# Designing an antibody Fv against an S1 motif domain-containing protein from Bacteroidota

Target sequence (residues written without a prefix): MSFKIVGTAKYMDLGTGFWGIVSDDGNEYLPMPMPDQLKLDGHKVECKAVKIDAMNMFMWGEPVRIVSFKTLNP

Starting Fv (heavy chain H: and light chain L:, each numbered sequentially): VH: QVQLQESGPGLVKPSQTLSLTCTVSAYSIKYYKPWNWIRQHPGKGLEWIGYIYNKEFTNYNPSLKSRVTISRDTSKNQFSLKLSSVTAADTAVYYCARLGSYFHFDSWGQGTTLTVSS VL: DIQMTQSPSSLSASVGDRVTITCRASQNVYNILAWYQQKPGKVPKPLIYSVSKLESGVPSRFSGSGSGTDFTLTISSLQPEDVATYFCHQASGHSSTFGAGTKLELK

A model of the two together, with the target as the first chain:
Amino acid sequence: MSFKIVGTAKYMDLGTGFWGIVSDDGNEYLPMPMPDQLKLDGHKVECKAVKIDAMNMFMWGEPVRIVSFKTLNP
Amino acid sequence: QVQLQESGPGLVKPSQTLSLTCTVSAYSIKYYKPWNWIRQHPGKGLEWIGYIYNKEFTNYNPSLKSRVTISRDTSKNQFSLKLSSVTAADTAVYYCARLGSYFHFDSWGQGTTLTVSS
Amino acid sequence: DIQMTQSPSSLSASVGDRVTITCRASQNVYNILAWYQQKPGKVPKPLIYSVSKLESGVPSRFSGSGSGTDFTLTISSLQPEDVATYFCHQASGHSSTFGAGTKLELK
């Protein structure tokens, strides 16, 4: 079941490094993987995702798969 | 602003199980963040006890692991510590804390003192 | 487990002094290094996260530096309200370790 995420792409230079999305409502999502087109730190994103039951080695955010997205360049 | 508050008994007897509860306000504990217990012995430094990250994932200090269970109740927005077989060495102030997005304890409870006395 | 060796264990300084406190980790902590201030009778308060980033509301006289295993907390000009115990903290590897603390007193 997909759901909409509106938020900001963030690169977390902690541990081995990872990409996350911080939604406007404050939720944190860990895309597994982050689409290359969304790898723009600090940029707004709008996407549809599904929750996945995956091992989260970073212990950060909720694991999701991005199924579609809009690129919202500043 | 997220707020955390510890509750539980102030005094337990040796060999009993300590049970503490942290009530969280202004933030849902079902969001994916580690919810931690930390203690501080009288006049000493801070000792990490463990956390619960989601319903099923916990991690505990190896020195305490055999005696510790951390759990959560999302309907009450609470998480809890059980520490079994307590001794005088478990006398401390117990804090609950959230490990934030940048992996530091960005929110702490006020602490609750536990005394283990025979 | 990652051990945190904090020094000194205590120090005395005068208002206006530059104060330096160090922490050494037994292995790389990958920027997951924080500092807390605990005033007498109070709960620890976050000061610095991610090695060098100031928590909101923390005065600019506080700074953090270091990399890998060696880290420093600096107070550029000590104020009376900075009397406290300071702790470093690593959370790399899904567990947390604190330094033993540094008790800072006024001369």

All structures and binding outcomes here come from computed models, and none has been measured.

## H:P34A + L:I32G + L:V51A

Would this candidate be preferred over its parent, the starting design? No, the parent is predicted to bind far better.

In the parent, L:I32 in CDR-L1 rests against target L14, H:P34 in CDR-H1 grazes M59, and L:V51 in CDR-L2 makes no lasting contact. The candidate cannot be placed reliably on the target. Glycine removes a hydrophobic side chain and losing proline may loosen a loop, but the effects of these changes cannot be separated.

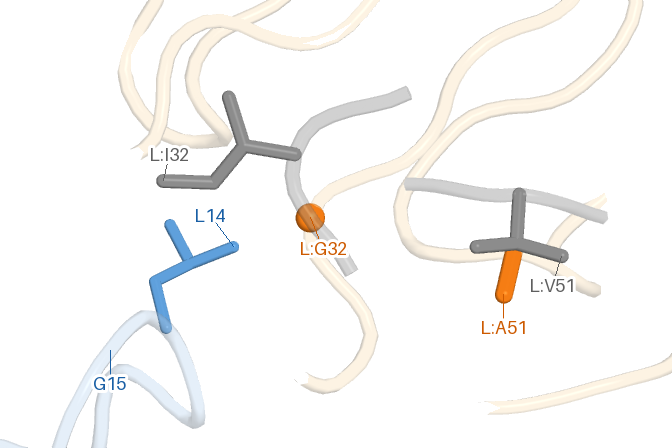
L:I32G and L:V51A near target L14 and G15, with old side chains in gray, new ones in orange and target residues in blue. These views use one predicted model apiece and draw its polar contacts as dashes; the description keeps to bonds found in a majority of the models.

## H:Y53K

True or false: H:Y53K and the parent bind about equally? False; the candidate is predicted to bind far worse.

H:Y53 in CDR-H2 lies against M59 and hydrogen-bonds to N56 and the backbone of W60 and G61, all in one target loop. With lysine, no dependable binding arrangement emerges. A flexible, charged chain is probably a poor substitute for a rigid ring that offers both a nonpolar face and a hydroxyl.

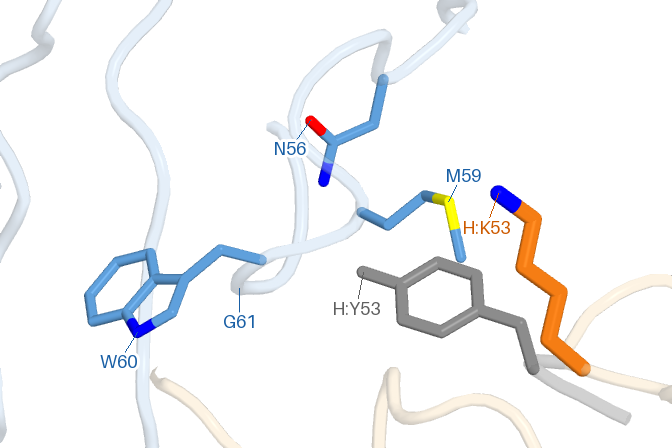
H:Y53K beside target N56, M59, W60 and G61.

## H:F103L

Does H:F103L compromise recognition of the target? No, predicted recognition is about the same, and the parent stays.

H:F103 in CDR-H3 nestles among L14, F18 and W60. Leucine keeps L14 and trades the aromatic partners for M59. This hydrophobic patch seems able to accept either a ring or a branched aliphatic side chain.

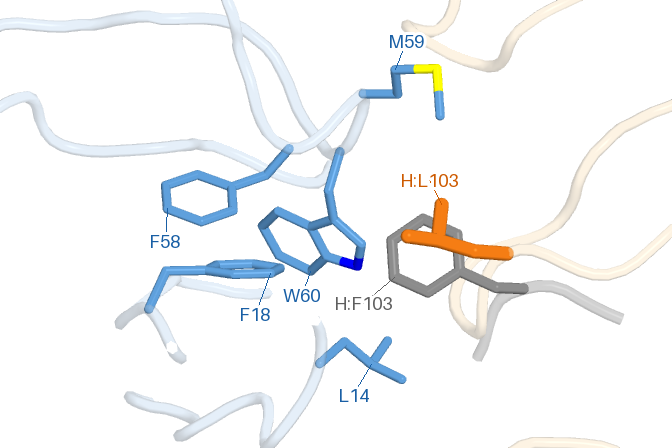
H:F103L with target L14, F18, F58, M59 and W60.

## H:Y53F + H:S101G + H:Y102S

Would this candidate be favored over the parent for engaging the target? No, it is expected to bind far worse.

Phenylalanine lacks the hydroxyl that H:Y53 offers the target loop. In CDR-H3, glycine removes the H:S101 side chain that hydrogen-bonds to E28, and serine replaces the H:Y102 ring that covers M12. The model finds no convincing complex. Any of these losses could matter, so the result does not single out the H:Y53 hydroxyl.

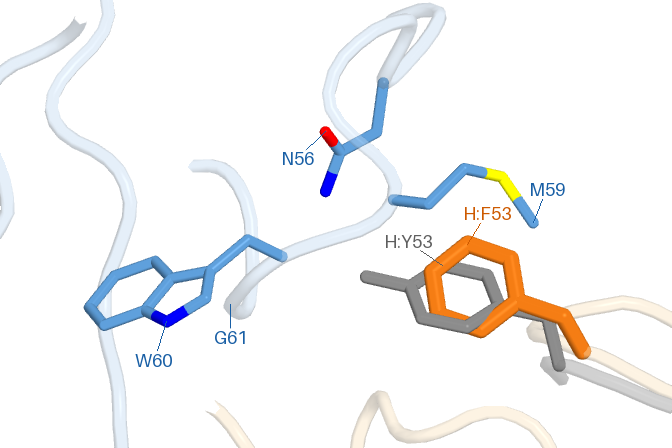
H:Y53F near target N56, M59, W60 and G61.

## L:S92L

Is it true that L:S92L binds about as well as the parent? No, it is predicted to bind better, and it becomes the parent.

L:S92 in CDR-L3 has no persistent target contact, and leucine only brushes G15. Nearby, L:H94 leaves M57 and hydrogen-bonds to the F58 backbone, while H:Y53 loses its bond to the W60 backbone. The larger side chain may help by repositioning CDR-L3, since its own contact is so light.

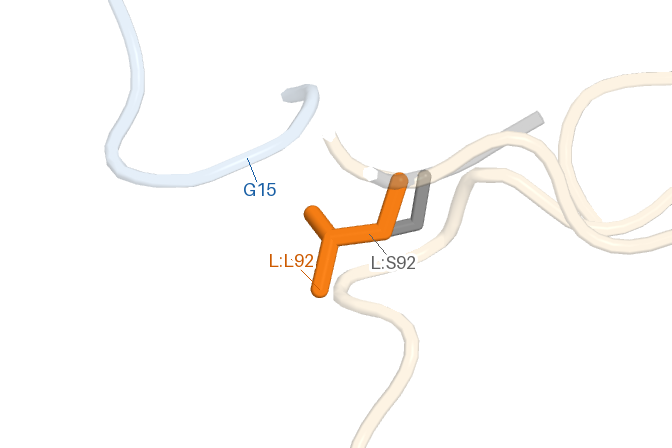
L:S92L next to target G15.

## H:Y32W

Does H:Y32W impair recognition? Yes, the candidate is predicted to bind worse than the parent.

Both tyrosine and tryptophan at this CDR-H1 position lie against G61, E62 and P63, so the larger ring reaches no new partner. Elsewhere, H:Y31 settles against N27 and H:Y53 gains bonds to the W60 and G61 backbone, while L:H94 loses its bond to F58. These mixed shifts do not clearly explain the decline.

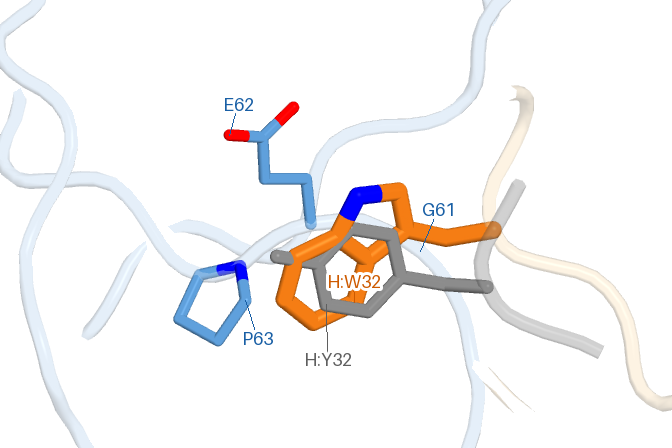
H:Y32W against target G61, E62 and P63.

## L:G93D

Would L:G93D be preferred over the parent? Yes, its computed binding is better, and the new parent carries L:S92L + L:G93D.

Neither glycine nor aspartate at this CDR-L3 position holds a contact with the target, so contacts offer no explanation. Aspartate restricts the backbone more than glycine and adds a negative charge, and either property might help indirectly.

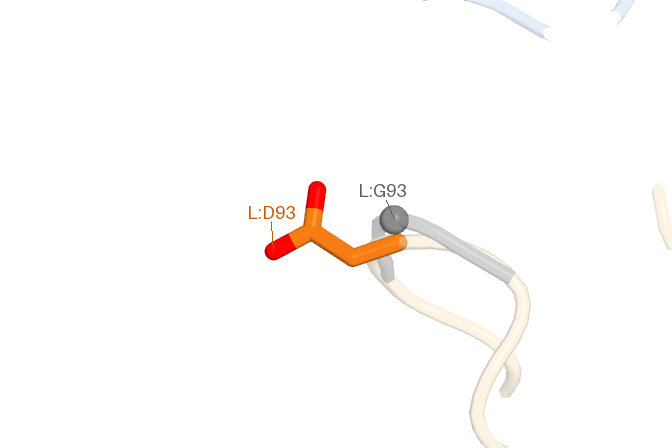
L:G93D, with no target residue close enough to be drawn.

## L:S96T

True or false: L:S96T and the parent bind about equally? False; the candidate is modelled as the weaker binder.

Neither residue at this CDR-L3 position engages the target, yet the interface shifts. L:H94 loses its hold on F58, and H:K55 loses a salt bridge with target D53. H:Y31 gains contact with N27, and H:Y53 gains bonds to the W60 and G61 backbone. Threonine's extra methyl group may disturb the loop enough to alter how the Fv sits.

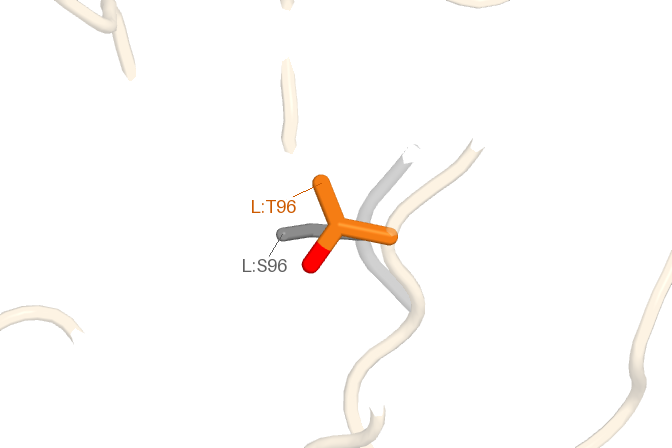
L:S96T, with the old binder laid onto the new pose and no target residue close enough to be drawn.

## H:Y31R

Is recognition compromised by H:Y31R? No, it is predicted to be essentially unchanged, so the parent is kept.

In this parent, H:Y31 in CDR-H1 only skims N27, whereas arginine forms a hydrogen bond to it. That bond brings no evident advantage, perhaps because it has to compete with water and restrain a long, flexible side chain.

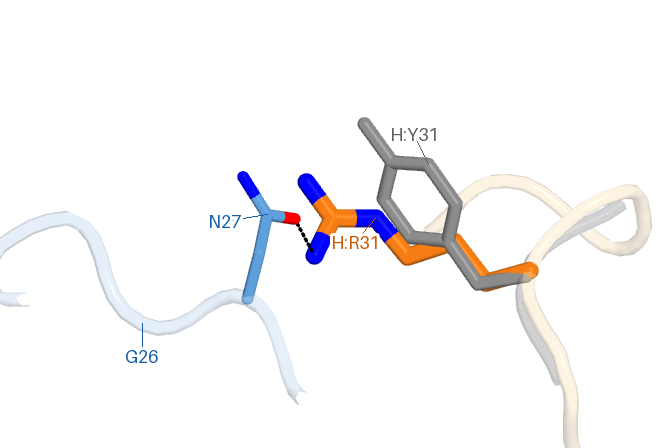
H:Y31R near target G26 and N27.

## H:Y31H + H:P34A + L:I32G

Would this combination engage the target better than the parent? No, the prediction favors the parent by a wide margin.

Histidine at H:31 hydrogen-bonds to N27, and neither proline nor alanine at H:34 makes a steady contact. Glycine at L:32 gives up L14. H:F103 also loses F18, L:Y30 loses its backbone hydrogen bond with G15, and the salt bridge from H:K55 to target D53 disappears. New bonds from H:Y53 to the G61 backbone and from L:H94 to the M57 backbone apparently do not compensate.

H:P34A + L:I32G also appears in the first candidate, which casts suspicion on the pair without showing which member is harmful.

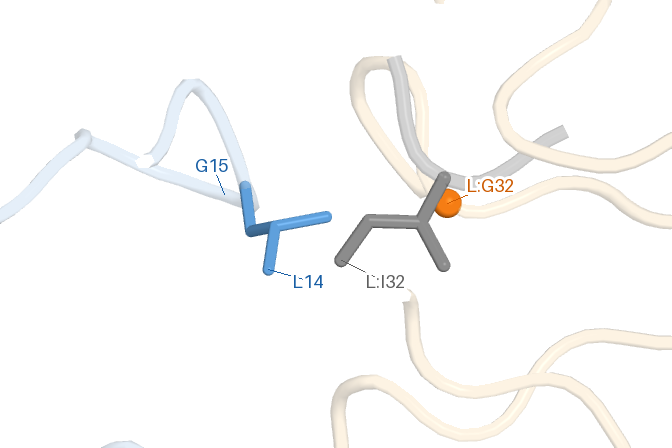
L:I32G beside target L14 and G15.

## H:Y31R + H:Y32W + L:V51A

Do this candidate and the parent bind about equally? No, the candidate is predicted to bind better, and all three changes are carried forward.

Where H:Y31 skimmed N27, arginine now hydrogen-bonds to the backbone of D25 and G26, a pairing well suited to its donor-rich tip. H:W32 covers G61, E62 and P63, while tyrosine in this parent reached only G61 and E62. L:51 remains out of contact. H:Y53 gains bonds to the W60 and G61 backbone, and H:Y102 reaches L14. In exchange, H:K55 loses target D53, H:F57 loses M59 and H:F103 loses F18.

Alone, H:Y31R is neutral and H:Y32W is unfavorable, the latter on an earlier parent. L:V51A is never tested alone. The changes may cooperate, and the credit belongs to the set.

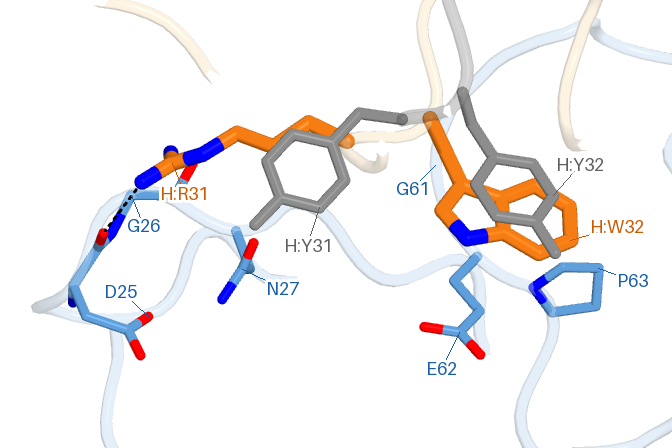
H:Y32W and H:Y31R with target D25, G26, N27, G61, E62 and P63.

## H94P in the light chain (L:H94P)

Does L:H94P weaken recognition? No, computed binding stays about level, and the parent is retained.

L:H94 in CDR-L3 hydrogen-bonds to the M57 backbone and leans on M57 and M59. Proline keeps none of this, but its neighbor L:D93 comes into contact with M59. That contact, or a stiffer loop, may offset the loss.

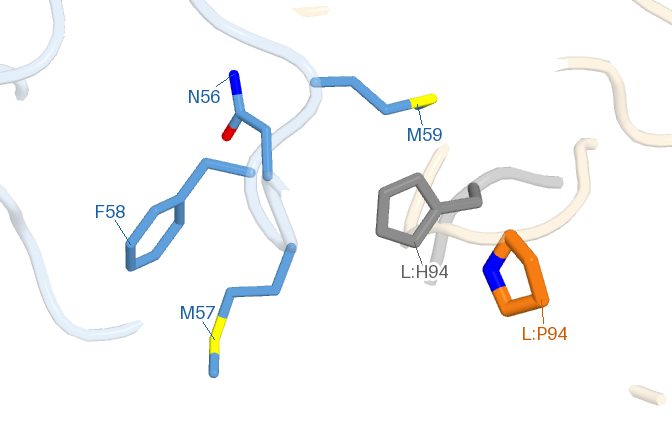
L:H94P near target N56, M57, F58 and M59.

## L:N31L

Would L:N31L be chosen over the parent? No, the parent is expected to bind better.

L:N31 in CDR-L1 hydrogen-bonds to the backbone of D13 and G15. Leucine is similar in size but has no polar side-chain group, and it merely grazes D13. H:Y102 also loses L14. This stretch of target backbone appears to need a polar partner.

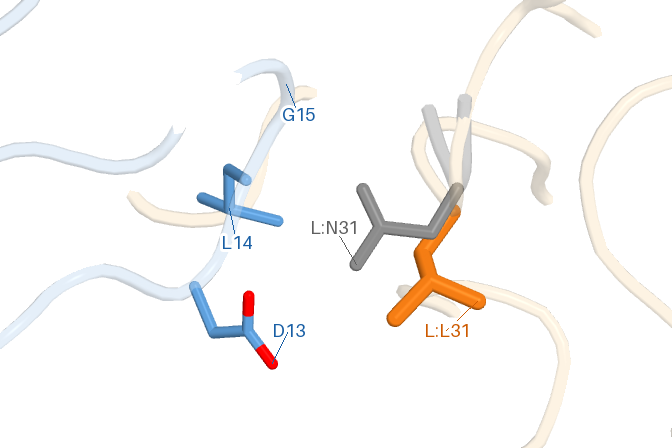
L:N31L beside target D13, L14 and G15.

## H:R31I + H:Y51I + L:I32L

True or false: this candidate binds about as well as the parent? False; its predicted binding is worse.

Isoleucine at H:31 cannot keep arginine's bonds to the D25 and G26 backbone and makes only faint contact with N27. At H:51 in CDR-H2, isoleucine touches M59 as tyrosine did. Leucine at L:32 keeps G15 and adds L14, while the L:H94 hydrogen bond moves from the M57 backbone to that of N56. Losing the arginine bonds is a plausible cause, but it is not isolated here.

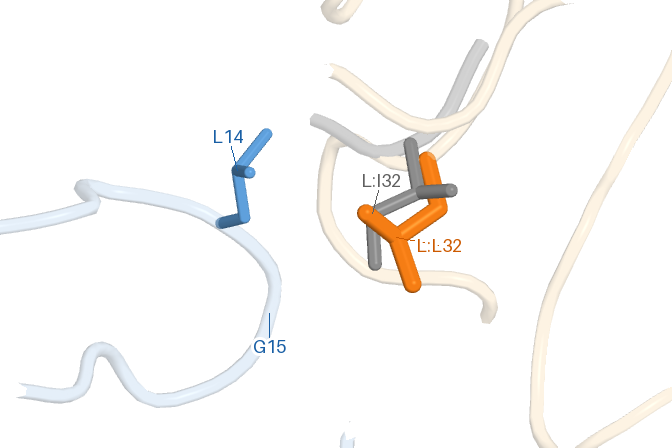
L:I32L next to target L14 and G15.

## H:S101W

Does H:S101W compromise recognition? Yes, predicted binding is far worse.

H:S101 hydrogen-bonds to E28 and, through its backbone, to W60. Tryptophan preserves these interactions and also presses against K10, V22 and E28, while L:H94 loses its bond to the M57 backbone. The contacts alone do not explain so large a drop. The bulky ring may crowd the site or shield charged K10 and E28 from water.

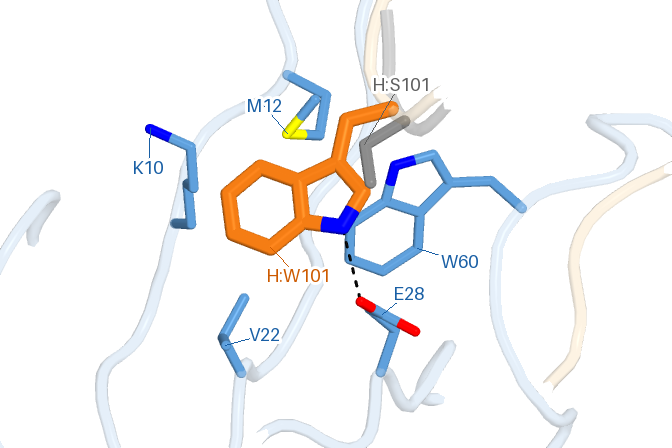
H:S101W among target K10, M12, V22, E28 and W60.

## L:Y30D

Would L:Y30D be preferred for engaging the target? No, the model favors the parent.

L:Y30 in CDR-L1 lies across G15 and T16, and the shorter aspartate reaches only G15. A broad ring probably covers this small-residue loop better than a carboxylate, which is costly to pull out of water.

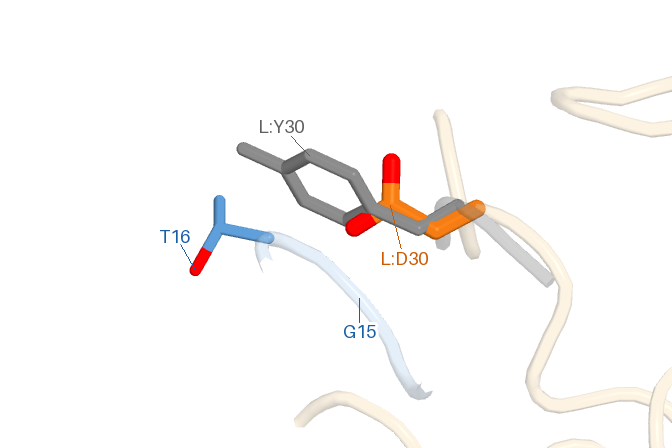
L:Y30D near target G15 and T16.

## The final design

The best design carries H:Y31R + H:Y32W + L:V51A + L:S92L + L:G93D. It is predicted to bind far better than the starting Fv, with moderate confidence in the modelled interface.

Final sequence: VH: QVQLQESGPGLVKPSQTLSLTCTVSAYSIKRWKPWNWIRQHPGKGLEWIGYIYNKEFTNYNPSLKSRVTISRDTSKNQFSLKLSSVTAADTAVYYCARLGSYFHFDSWGQGTTLTVSS VL: DIQMTQSPSSLSASVGDRVTITCRASQNVYNILAWYQQKPGKVPKPLIYSASKLESGVPSRFSGSGSGTDFTLTISSLQPEDVATYFCHQALDHSSTFGAGTKLELK

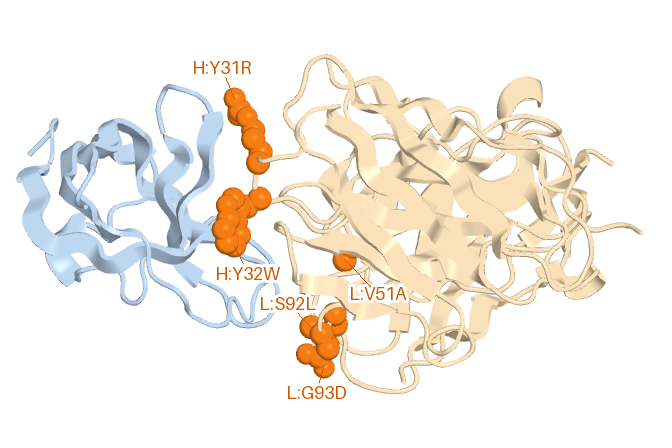
The whole final complex, with the target in pale blue, the binder in pale orange and side chains that differ from the start as orange spheres.

## What this target wants from a binder

Along the target loop from N56 to G61, the predictions favor tyrosine at H:53, where it combines contact with M59 and hydrogen bonding. H:Y51 also meets M59, while the contacts of L:H94 appear replaceable.

Around M12 to T16, they favor nonpolar cover together with polar recognition of the backbone. That means an aromatic ring at L:30, a hydrogen-bonding side chain such as asparagine at L:31, and phenylalanine or leucine at H:103. H:Y102 and L:I32 also cover this region, though neither is changed alone.

At E28, the models favor a small polar residue at H:101, alongside the untested salt bridge from H:K33. Arginine at H:31, reaching the D25 and G26 backbone, and tryptophan at H:32, over G61 to P63, are favored as a set with L:A51. In CDR-L3, L:L92 and L:D93 each improve predicted binding despite little or no direct contact.

The predictions argue against lysine at H:53, tryptophan at H:101, leucine at L:31, aspartate at L:30 and threonine at L:96. They also disfavor combinations containing H:P34A + L:I32G, and making H:Y53F + H:S101G + H:Y102S together.